# Side-chain swaps in a nanobody against an acyl-CoA thioesterase

The target was an acyl-CoA thioesterase from Eubacteriales, or possibly one domain of it.

Target sequence: MNFVYERKINYYETDKMGIVHHSNYIRFLEEARAYWLESIGLSMQELERRGYTIPTLEVRIKYKRHVTCGDIITIRPAVTEYNGLRITVCYEVLNKANASTVIEAMTKHCFTSDKLKPINMKKHDMEIYQKFEDLFSLAKNSEEKWTKFAQ

Starting nanobody, numbered sequentially along the chain: EVKLVESGGGLVQPGGSLRLSCAASGFTYPITEMAWYRQTPGKQRDLVADIDSGGSTNYGDSVKGRFTISRDNTKNTVYLQMNSLKPEDTAVYYCTAKVLVRADLGVSFYSWGQGTQVTVSS

A model of the two together, with the target as the first chain:
């Protein structure tokens, strides 16, 4: 994987216990995914300009270790399933200070038109299809093992 | 589209020298740090050297005194001069660039190149 997202935890992202509220991790995953796609020319704004959206269908998170205000996390996304209709992204989320796992995470998405009708990117836009296929091939060739989430 | 392109790898005899280059393009955010990492099969990527935009450098212990990192900010290019090469320097060398997206929120990301092979053998 050739992309790593890094961010510091802000005070307002923590709960009364002083740790990151579990719901904020979903936002951190979206940040990482958005900048990742932007780095390959597929910002959310560019996708919308072309008439596409990528709605989220599913989020799965296993909470392993907490982080607090001032900690730095790293997020490394990978495409673990892809067929032009659906895409699955897994995320390595670490505490930068000690490389320990903070969460194990996966999101699933589909490709739609701007009217939220499903589309097959392989038939509709080969350029975009190929960019995601390249990300999928990169993850497959890395031989990394990603968390399997039960159905 | 963000791209990092490494070049200058190859086969060299022990005691020889190589100069690696990495050109960065397609970045819309400031590049605050560029670095070289290396990886041998079955091992983690190790920091070889890094350099920030102000020219401050750091080196891994095993390369200190033999390798020199430098940077041309006008071309967004980083170089690694590798002298007195040893067989243990054999690895894939990766270029990285760290970009600052939101300083007030501590948000950045790293991009990595595809790597260039350096082989040191007689």
């Amino acid at each position: 994987m050739n992309f790593v997202y890094e961010r510091k935890i802000n005070y307002y992202e923590t709960d009364k216990m002083g740790i990151v509220h579990h719901s904020n991790y979903i936002r951190f995953l979206e940040e990482a995914r958005a900048y990742w796609l932007e780095s390959i020319g597929l910002s959310m704004q560019e996708l919308e300009r072309r008439g596409y959206t990528i709605p989220t269908l599913e989020v799965r998170i296993k909470y392993k270790r907490h982080v607090t205000c001032g900690d730095i996390i790293t997020i490394r996304p990978a495409v673990t399933e892809y067929n032009g209709l659906r895409i699955t992204v897994c995320y390595e989320v670490l505490n930068k200070a000690n490389a320990s796992t903070v969460i194990e995470a996966m999101t699933k998405h589909c490709f739609t038109s701007d009217k939220l009708k499903p589309i097959n990117m392989k038939k509709h836009d080969m350029e975009i299809y190929q960019k995601f296929e390249d990300l999928f091939s990169l993850a497959k060739n890395s031989e990394e093992k990603w968390t399997k989430f039960a159905q | 589209e963000v791209k990092l392109v490494e070049s200058g790898g190859g086969l060299v005899q022990p005691g020889g020298s190589l100069r690696l280059s990495c050109a960065a393009s397609g970045f819309t955010y400031p590049i605050t740090e560029m670095a070289w990492y290396r990886q041998t099969p079955g091992k983690q990527r190790d920091l070889v050297a890094d350099i920030d935009s102000g020219g401050s450098t750091n080196y891994g212990d095993s390369v200190k005194g033999r390798f020199t990192i430098s940077r041309d900010n006008t071309k967004n290019t980083v170089y690694l001069q590798m002298n007195s090469l040893k067989p243990e320097d054999t690895a894939v060398y990766y270029c990285t660039a760290k970009v600052l997206v939101r300083a007030d929120l501590g948000v950045s990301f790293y991009s990595w190149g595809q790597g260039t092979q350096v082989t040191v053998s007689s």

All structures and binding effects described here were predicted by computer, and none was measured in an experiment.

## Trial 1: Y29N

In the nanobody's CDR1, Y29 lay against target E38 and hydrogen-bonded to it. With asparagine there, computed binding went down sharply. The variant could not be placed reliably on the target. Asparagine can also donate a hydrogen bond, but it was probably too short to reach the glutamate.

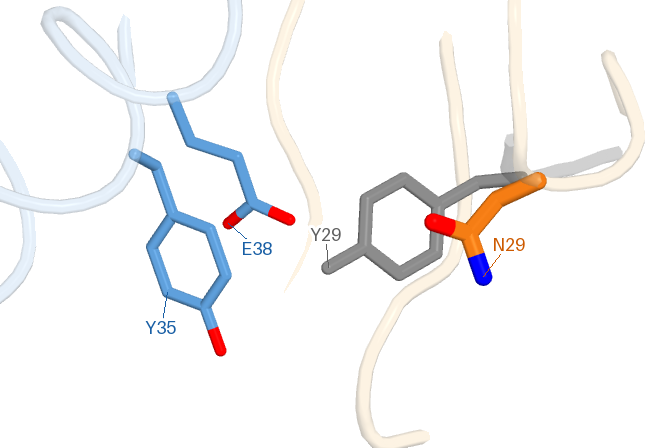
Y29N near target Y35 and E38, with the old side chain in gray, the new one in orange and target residues in blue. The close-ups each come from a single predicted structure, whose polar contacts are dashed; the discussion ignores those that don't recur across predictions.

## Trial 2: F109E

F109, in CDR3, nestled among the target's aromatic F3, Y5 and Y35. Swapping it for glutamate was predicted to be very harmful, and no dependable binding position emerged. The likely cost was removing a large nonpolar ring and forcing a charge into an oily patch.

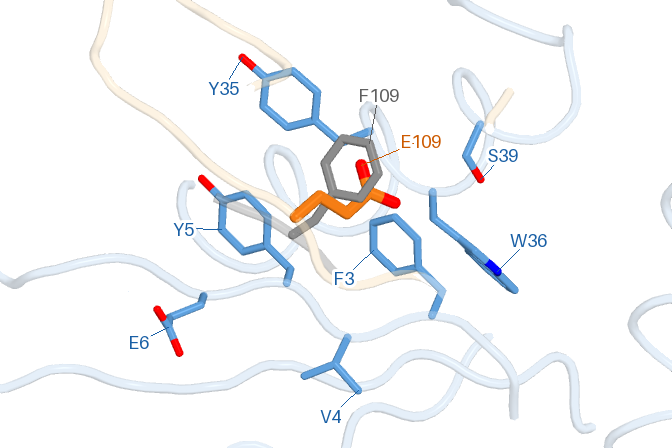
F109E overlaid on the parent's pose, with target residues including F3, Y5 and Y35.

## Trial 3: S108N

S108 in CDR3 paired backbone to backbone with target E6, a strand residue, and made a further hydrogen bond to it. Predicted affinity was far lower with asparagine. The bound arrangement became uncertain, perhaps because the closely paired chains left little room for a larger side chain.

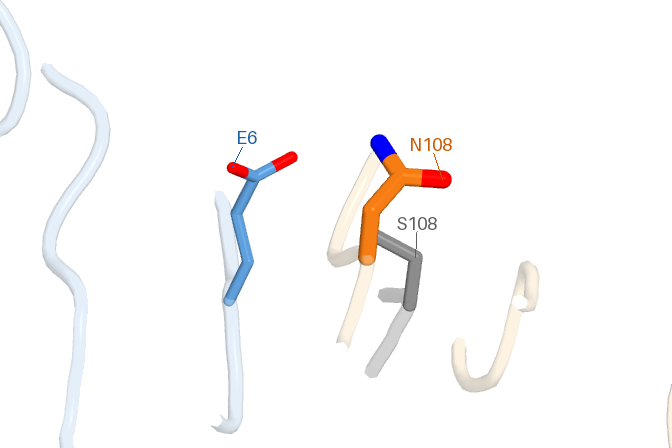
S108N overlaid on the parent's pose, beside target E6.

## Trial 4: Y110I

CDR3 residue Y110 rested on target V4, shared a backbone hydrogen bond with it, and also hydrogen-bonded to target E6. Isoleucine was expected to reduce affinity. No trustworthy complex was available to show why, though a wholly nonpolar side chain may have been a poor neighbor for the target's charged E6 and K96.

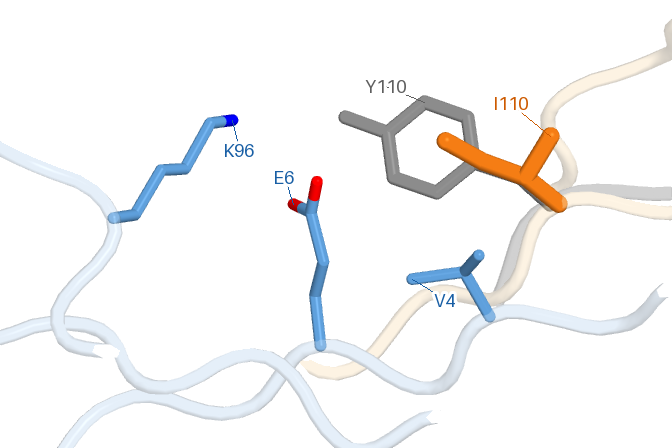
Y110I with target V4, E6 and K96.

## Trial 5: V107I

V107 in CDR3 leaned on the ring of target Y5. When it became isoleucine, the modelled interface improved. I107 met the same tyrosine, and its extra carbon plausibly filled the space more snugly while keeping valine's strand-friendly branching at the beta carbon. This variant replaced the starting design as the parent, the basis for further swaps.

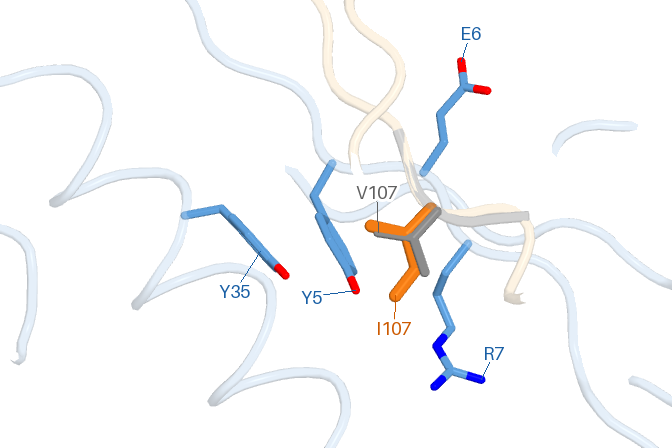
V107I with target Y5, E6, R7 and Y35.

## Trial 6: S111K

At the end of CDR3, S111 touched target M1. Computed binding went up with lysine, and the swap was carried forward. K111 lay along target F3 and S39 and hydrogen-bonded to the latter. Its long hydrocarbon stem and polar tip seemed suited to spanning the target's strand and neighboring helix.

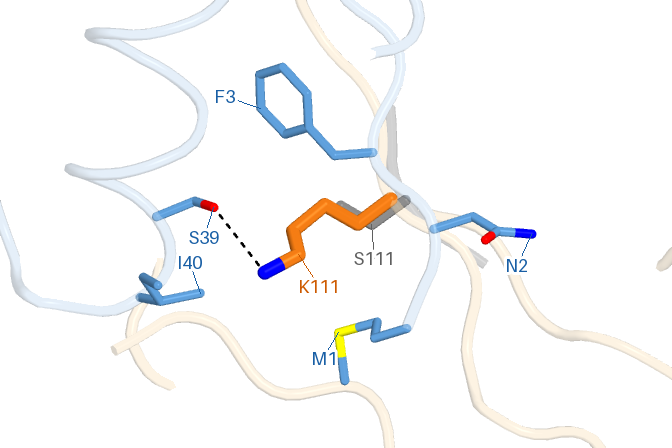
S111K with target residues including M1, F3 and S39.

## Trial 7: L105Q

L105 in CDR3 only grazed target K8, N10 and Y12. Glutamine was predicted to be harmless but offered no advantage, so the parent kept leucine. Q105 brushed target K8, while the nanobody's K111 picked up contact with target N2. Position 105 was probably too peripheral for this swap to matter.

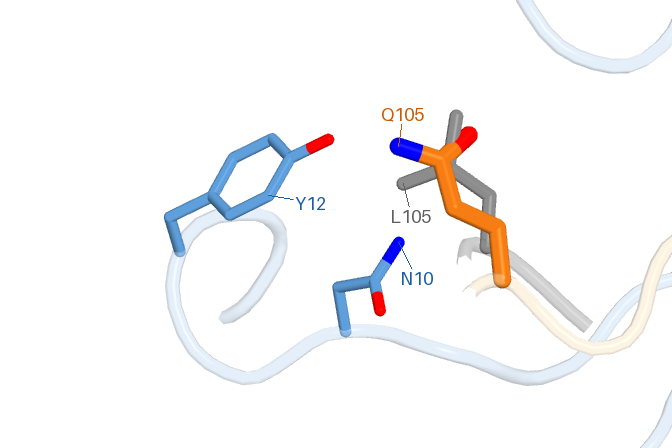
L105Q near target N10 and Y12.

## Trial 8: I107L

The parent's I107 sat against target Y5. With its isomer leucine, the modelled interface deteriorated badly. L107 contacted target R7 instead, and the nanobody's K111 no longer lay snugly against target S39. Moving the branch one carbon outward apparently steered the side chain off the ring, which suggested that shape mattered as well as hydrophobicity.

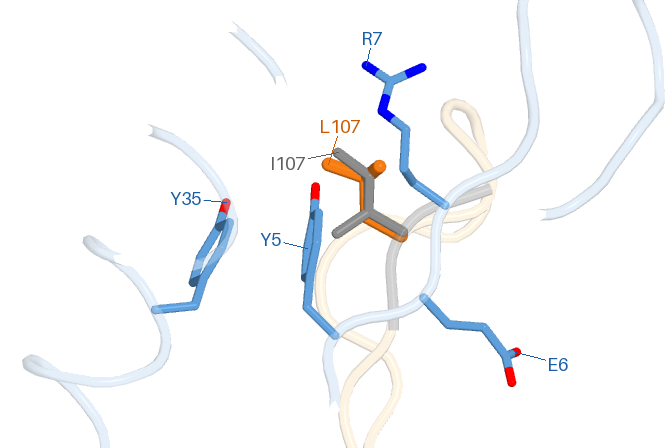
I107L with target Y5, E6, R7 and Y35.

## Trial 9: K111V

The nanobody's K111 contacted target F3 and S39, with a hydrogen bond to the serine. Valine left predicted affinity about the same, and lysine stayed. V111 touched target M1 instead, a nonpolar contact that may have made up for those it gave away.

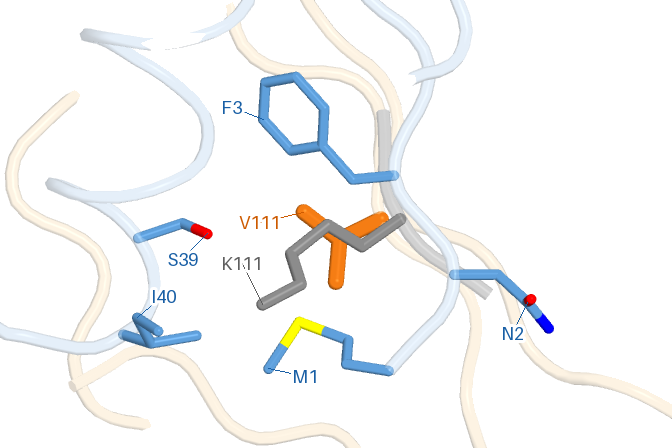
K111V with target residues including M1, F3 and S39.

## Trial 10: F109S

In the current parent, F109 pressed against target F3 and Y35. Serine was expected to reduce affinity greatly, and the variant found no convincing placement. Since a small neutral residue fared poorly just as glutamate had, loss of the ring's nonpolar surface was the simplest shared explanation.

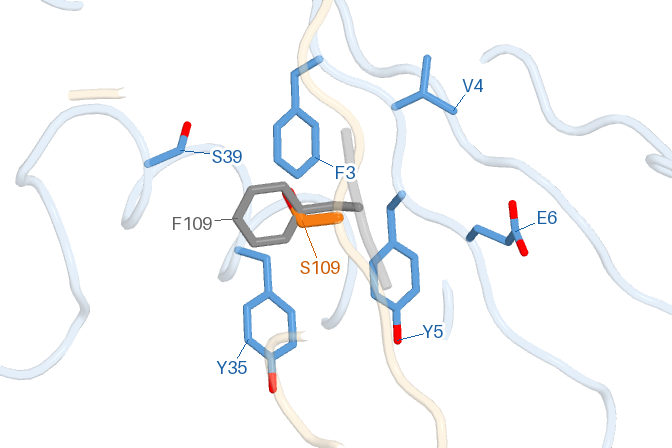
F109S with target residues including F3, Y5 and Y35.

## Trial 11: K111Q

Glutamine replaced the parent's K111, which bridged target F3 and S39. Computed binding went down. Q111 only skimmed target N2, F3 and S39, seemingly providing neither lysine's fit nor valine's alternative contact with target M1.

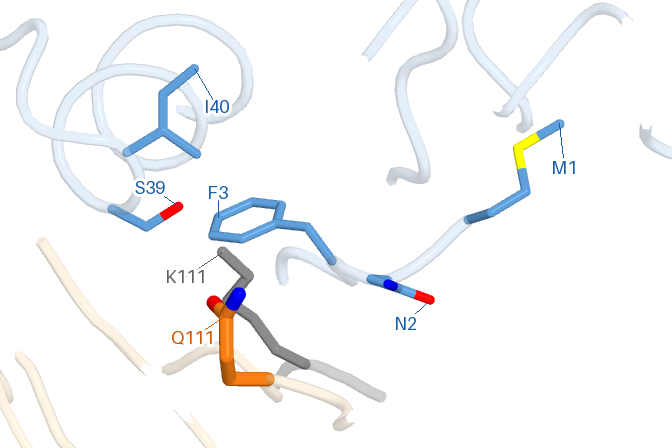
K111Q with target residues including N2, F3 and S39.

## Trial 12: Y29R

The nanobody's Y29, still resting on target E38 and hydrogen-bonded to it, became arginine. Predicted affinity was essentially unchanged, and the parent retained tyrosine. R29 formed a salt bridge with target E38, while the nanobody's Y110 gained hydrogen bonds to target E6 and K96. Set beside the asparagine result, this suggested that position 29 needed a donor with enough reach.

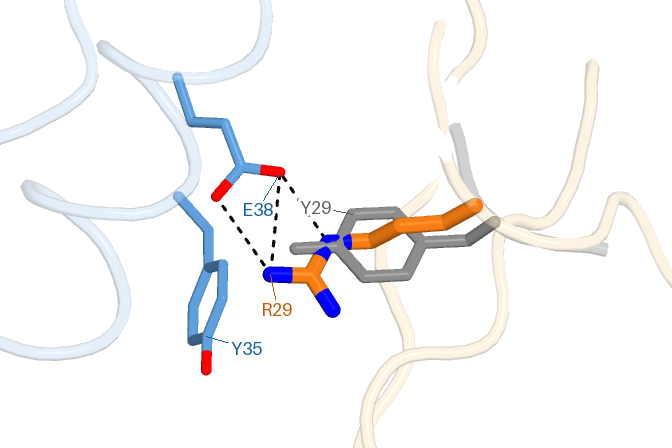
Y29R near target Y35 and E38.

## Trial 13: V101M

V101 in CDR3 touched Y35 on the target's helix. Methionine lowered predicted affinity steeply, leaving no reliable picture of the complex. A longer, more flexible chain may not have fitted the space that compact valine occupied.

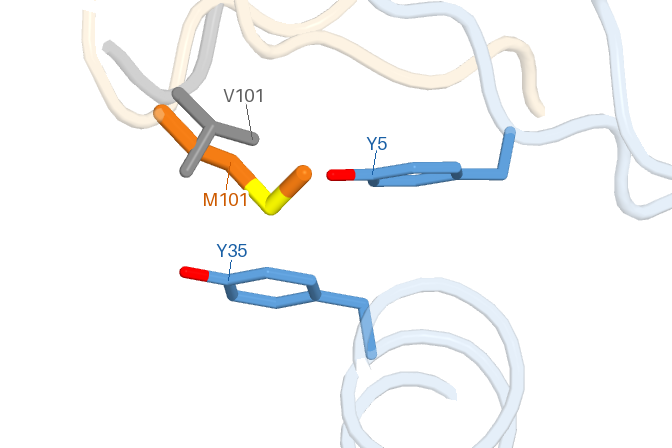
V101M near target Y5 and Y35.

## Trial 14: S108K

Lysine took the place of the parent's S108, the hydrogen-bonding partner of target E6. The swap was predicted to be severely harmful, and the nanobody's position was left unresolved. A positive charge might attract the glutamate, but here the added bulk probably outweighed any such benefit.

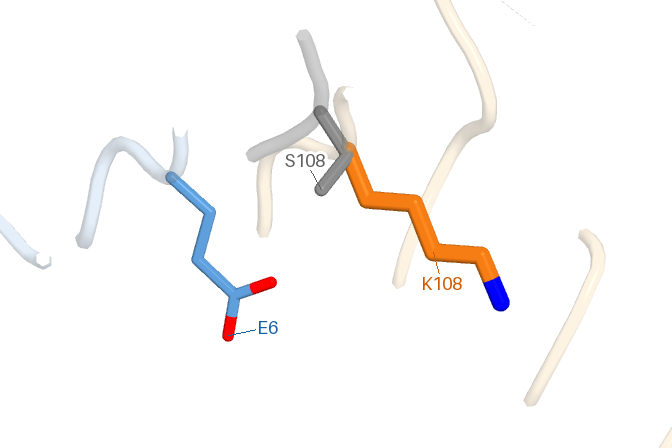
S108K overlaid on the parent's pose, beside target E6.

## Trial 15: S108P

The same serine, whose backbone paired with target E6, was changed to proline. Computed binding fell a long way, with no credible bound arrangement. Proline lacks a backbone amide hydrogen and restricts the chain's angles, either of which could have disrupted the strand pairing.

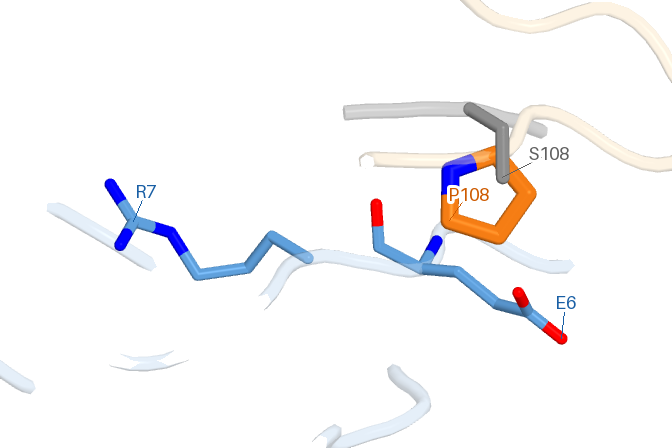
S108P overlaid on the parent's pose, beside target E6 and R7.

## Trial 16: Y110T

The parent's Y110 lay against target V4 and E6 and was hydrogen-bonded to V4 through the backbone. Threonine was expected to enhance affinity, and this variant became the parent. T110 kept only the backbone bond, so the contacts alone did not explain the gain. Threonine and isoleucine both favor strands, but the smaller, more polar threonine may have better suited the charged surroundings.

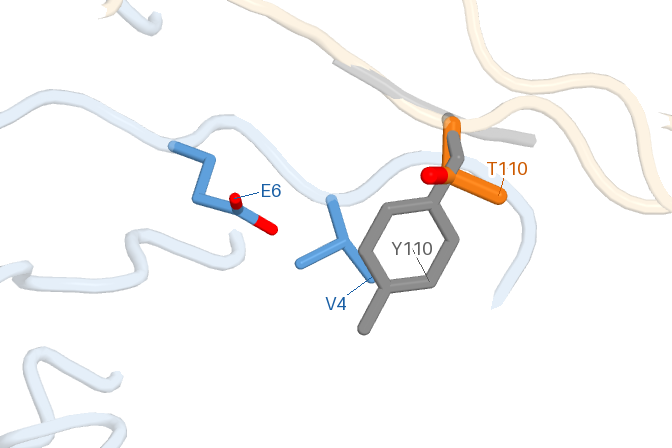
Y110T with target V4 and E6.

## Trial 17: K111Y

The parent's K111, touching target F3 and hydrogen-bonded to target S39, was swapped for tyrosine. The modelled interface deteriorated greatly. Y111 contacted target M1, F3 and S39 without the hydrogen bond, and the nanobody's F109 regained target Y5. However, nanobody Y29 lost its hold on target E38, and nanobody V101 parted from target Y35. The bulky ring may have levered these residues away from the helix.

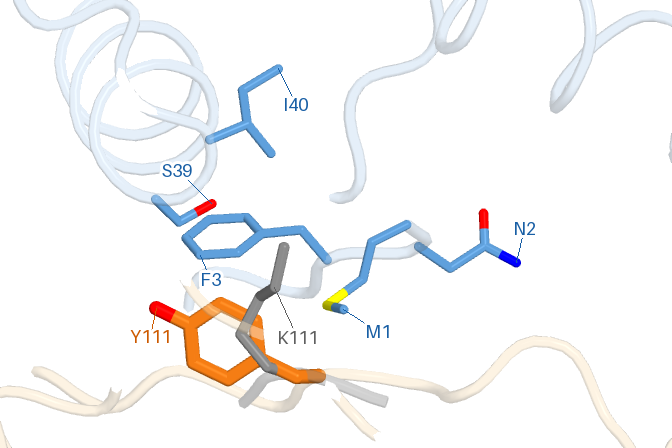
K111Y with target residues including M1, F3 and S39.

## What the predictions favored

The best design carried V107I, Y110T and S111K, and its predicted affinity was far higher than that of the starting nanobody.

Final sequence: EVKLVESGGGLVQPGGSLRLSCAASGFTYPITEMAWYRQTPGKQRDLVADIDSGGSTNYGDSVKGRFTISRDNTKNTVYLQMNSLKPEDTAVYYCTAKVLVRADLGISFTKWGQGTQVTVSS

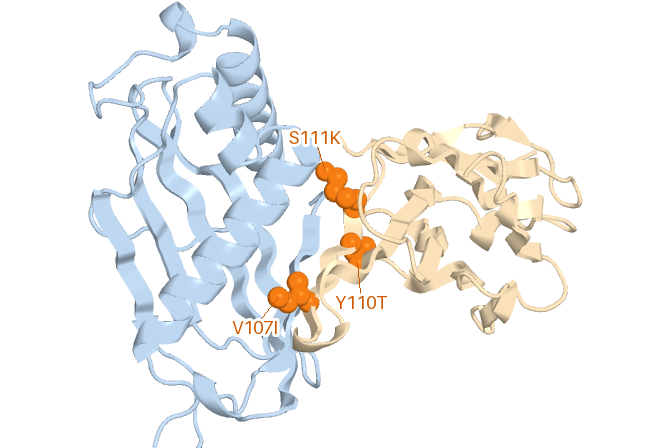
The final complex, with the target in pale blue, the nanobody in pale orange and the side chains changed by V107I, Y110T and S111K as orange spheres.

In this confidently modelled interface, CDR3 ran alongside the target's first strand, with nanobody G106, S108, T110 and W112 bonding through the backbone to target K8, E6, V4 and N2, respectively. Nanobody K98 and E1 formed salt bridges with target E6 and K131, and nanobody V2 bonded to the backbone of target S39, though no swap tested these contacts.

Along the strand, the predictions favored a binder with beta-branched isoleucine at 107 against target Y5, a small serine at 108, phenylalanine at 109 against target F3 and Y35, and threonine at 110. Toward the helix, they favored compact valine at 101 against target Y35 and a long hydrogen-bond donor, tyrosine or arginine, at 29 for target E38. At 111, lysine and valine served about equally through different contacts.

The predictions argued against asparagine at 29, methionine at 101, leucine at 107, larger residues or proline at 108, polar replacements for the ring at 109, isoleucine at 110, and glutamine or tyrosine at 111. Overall, they favored side chains that let the binder pair with the target's strand while staying in touch with its helix.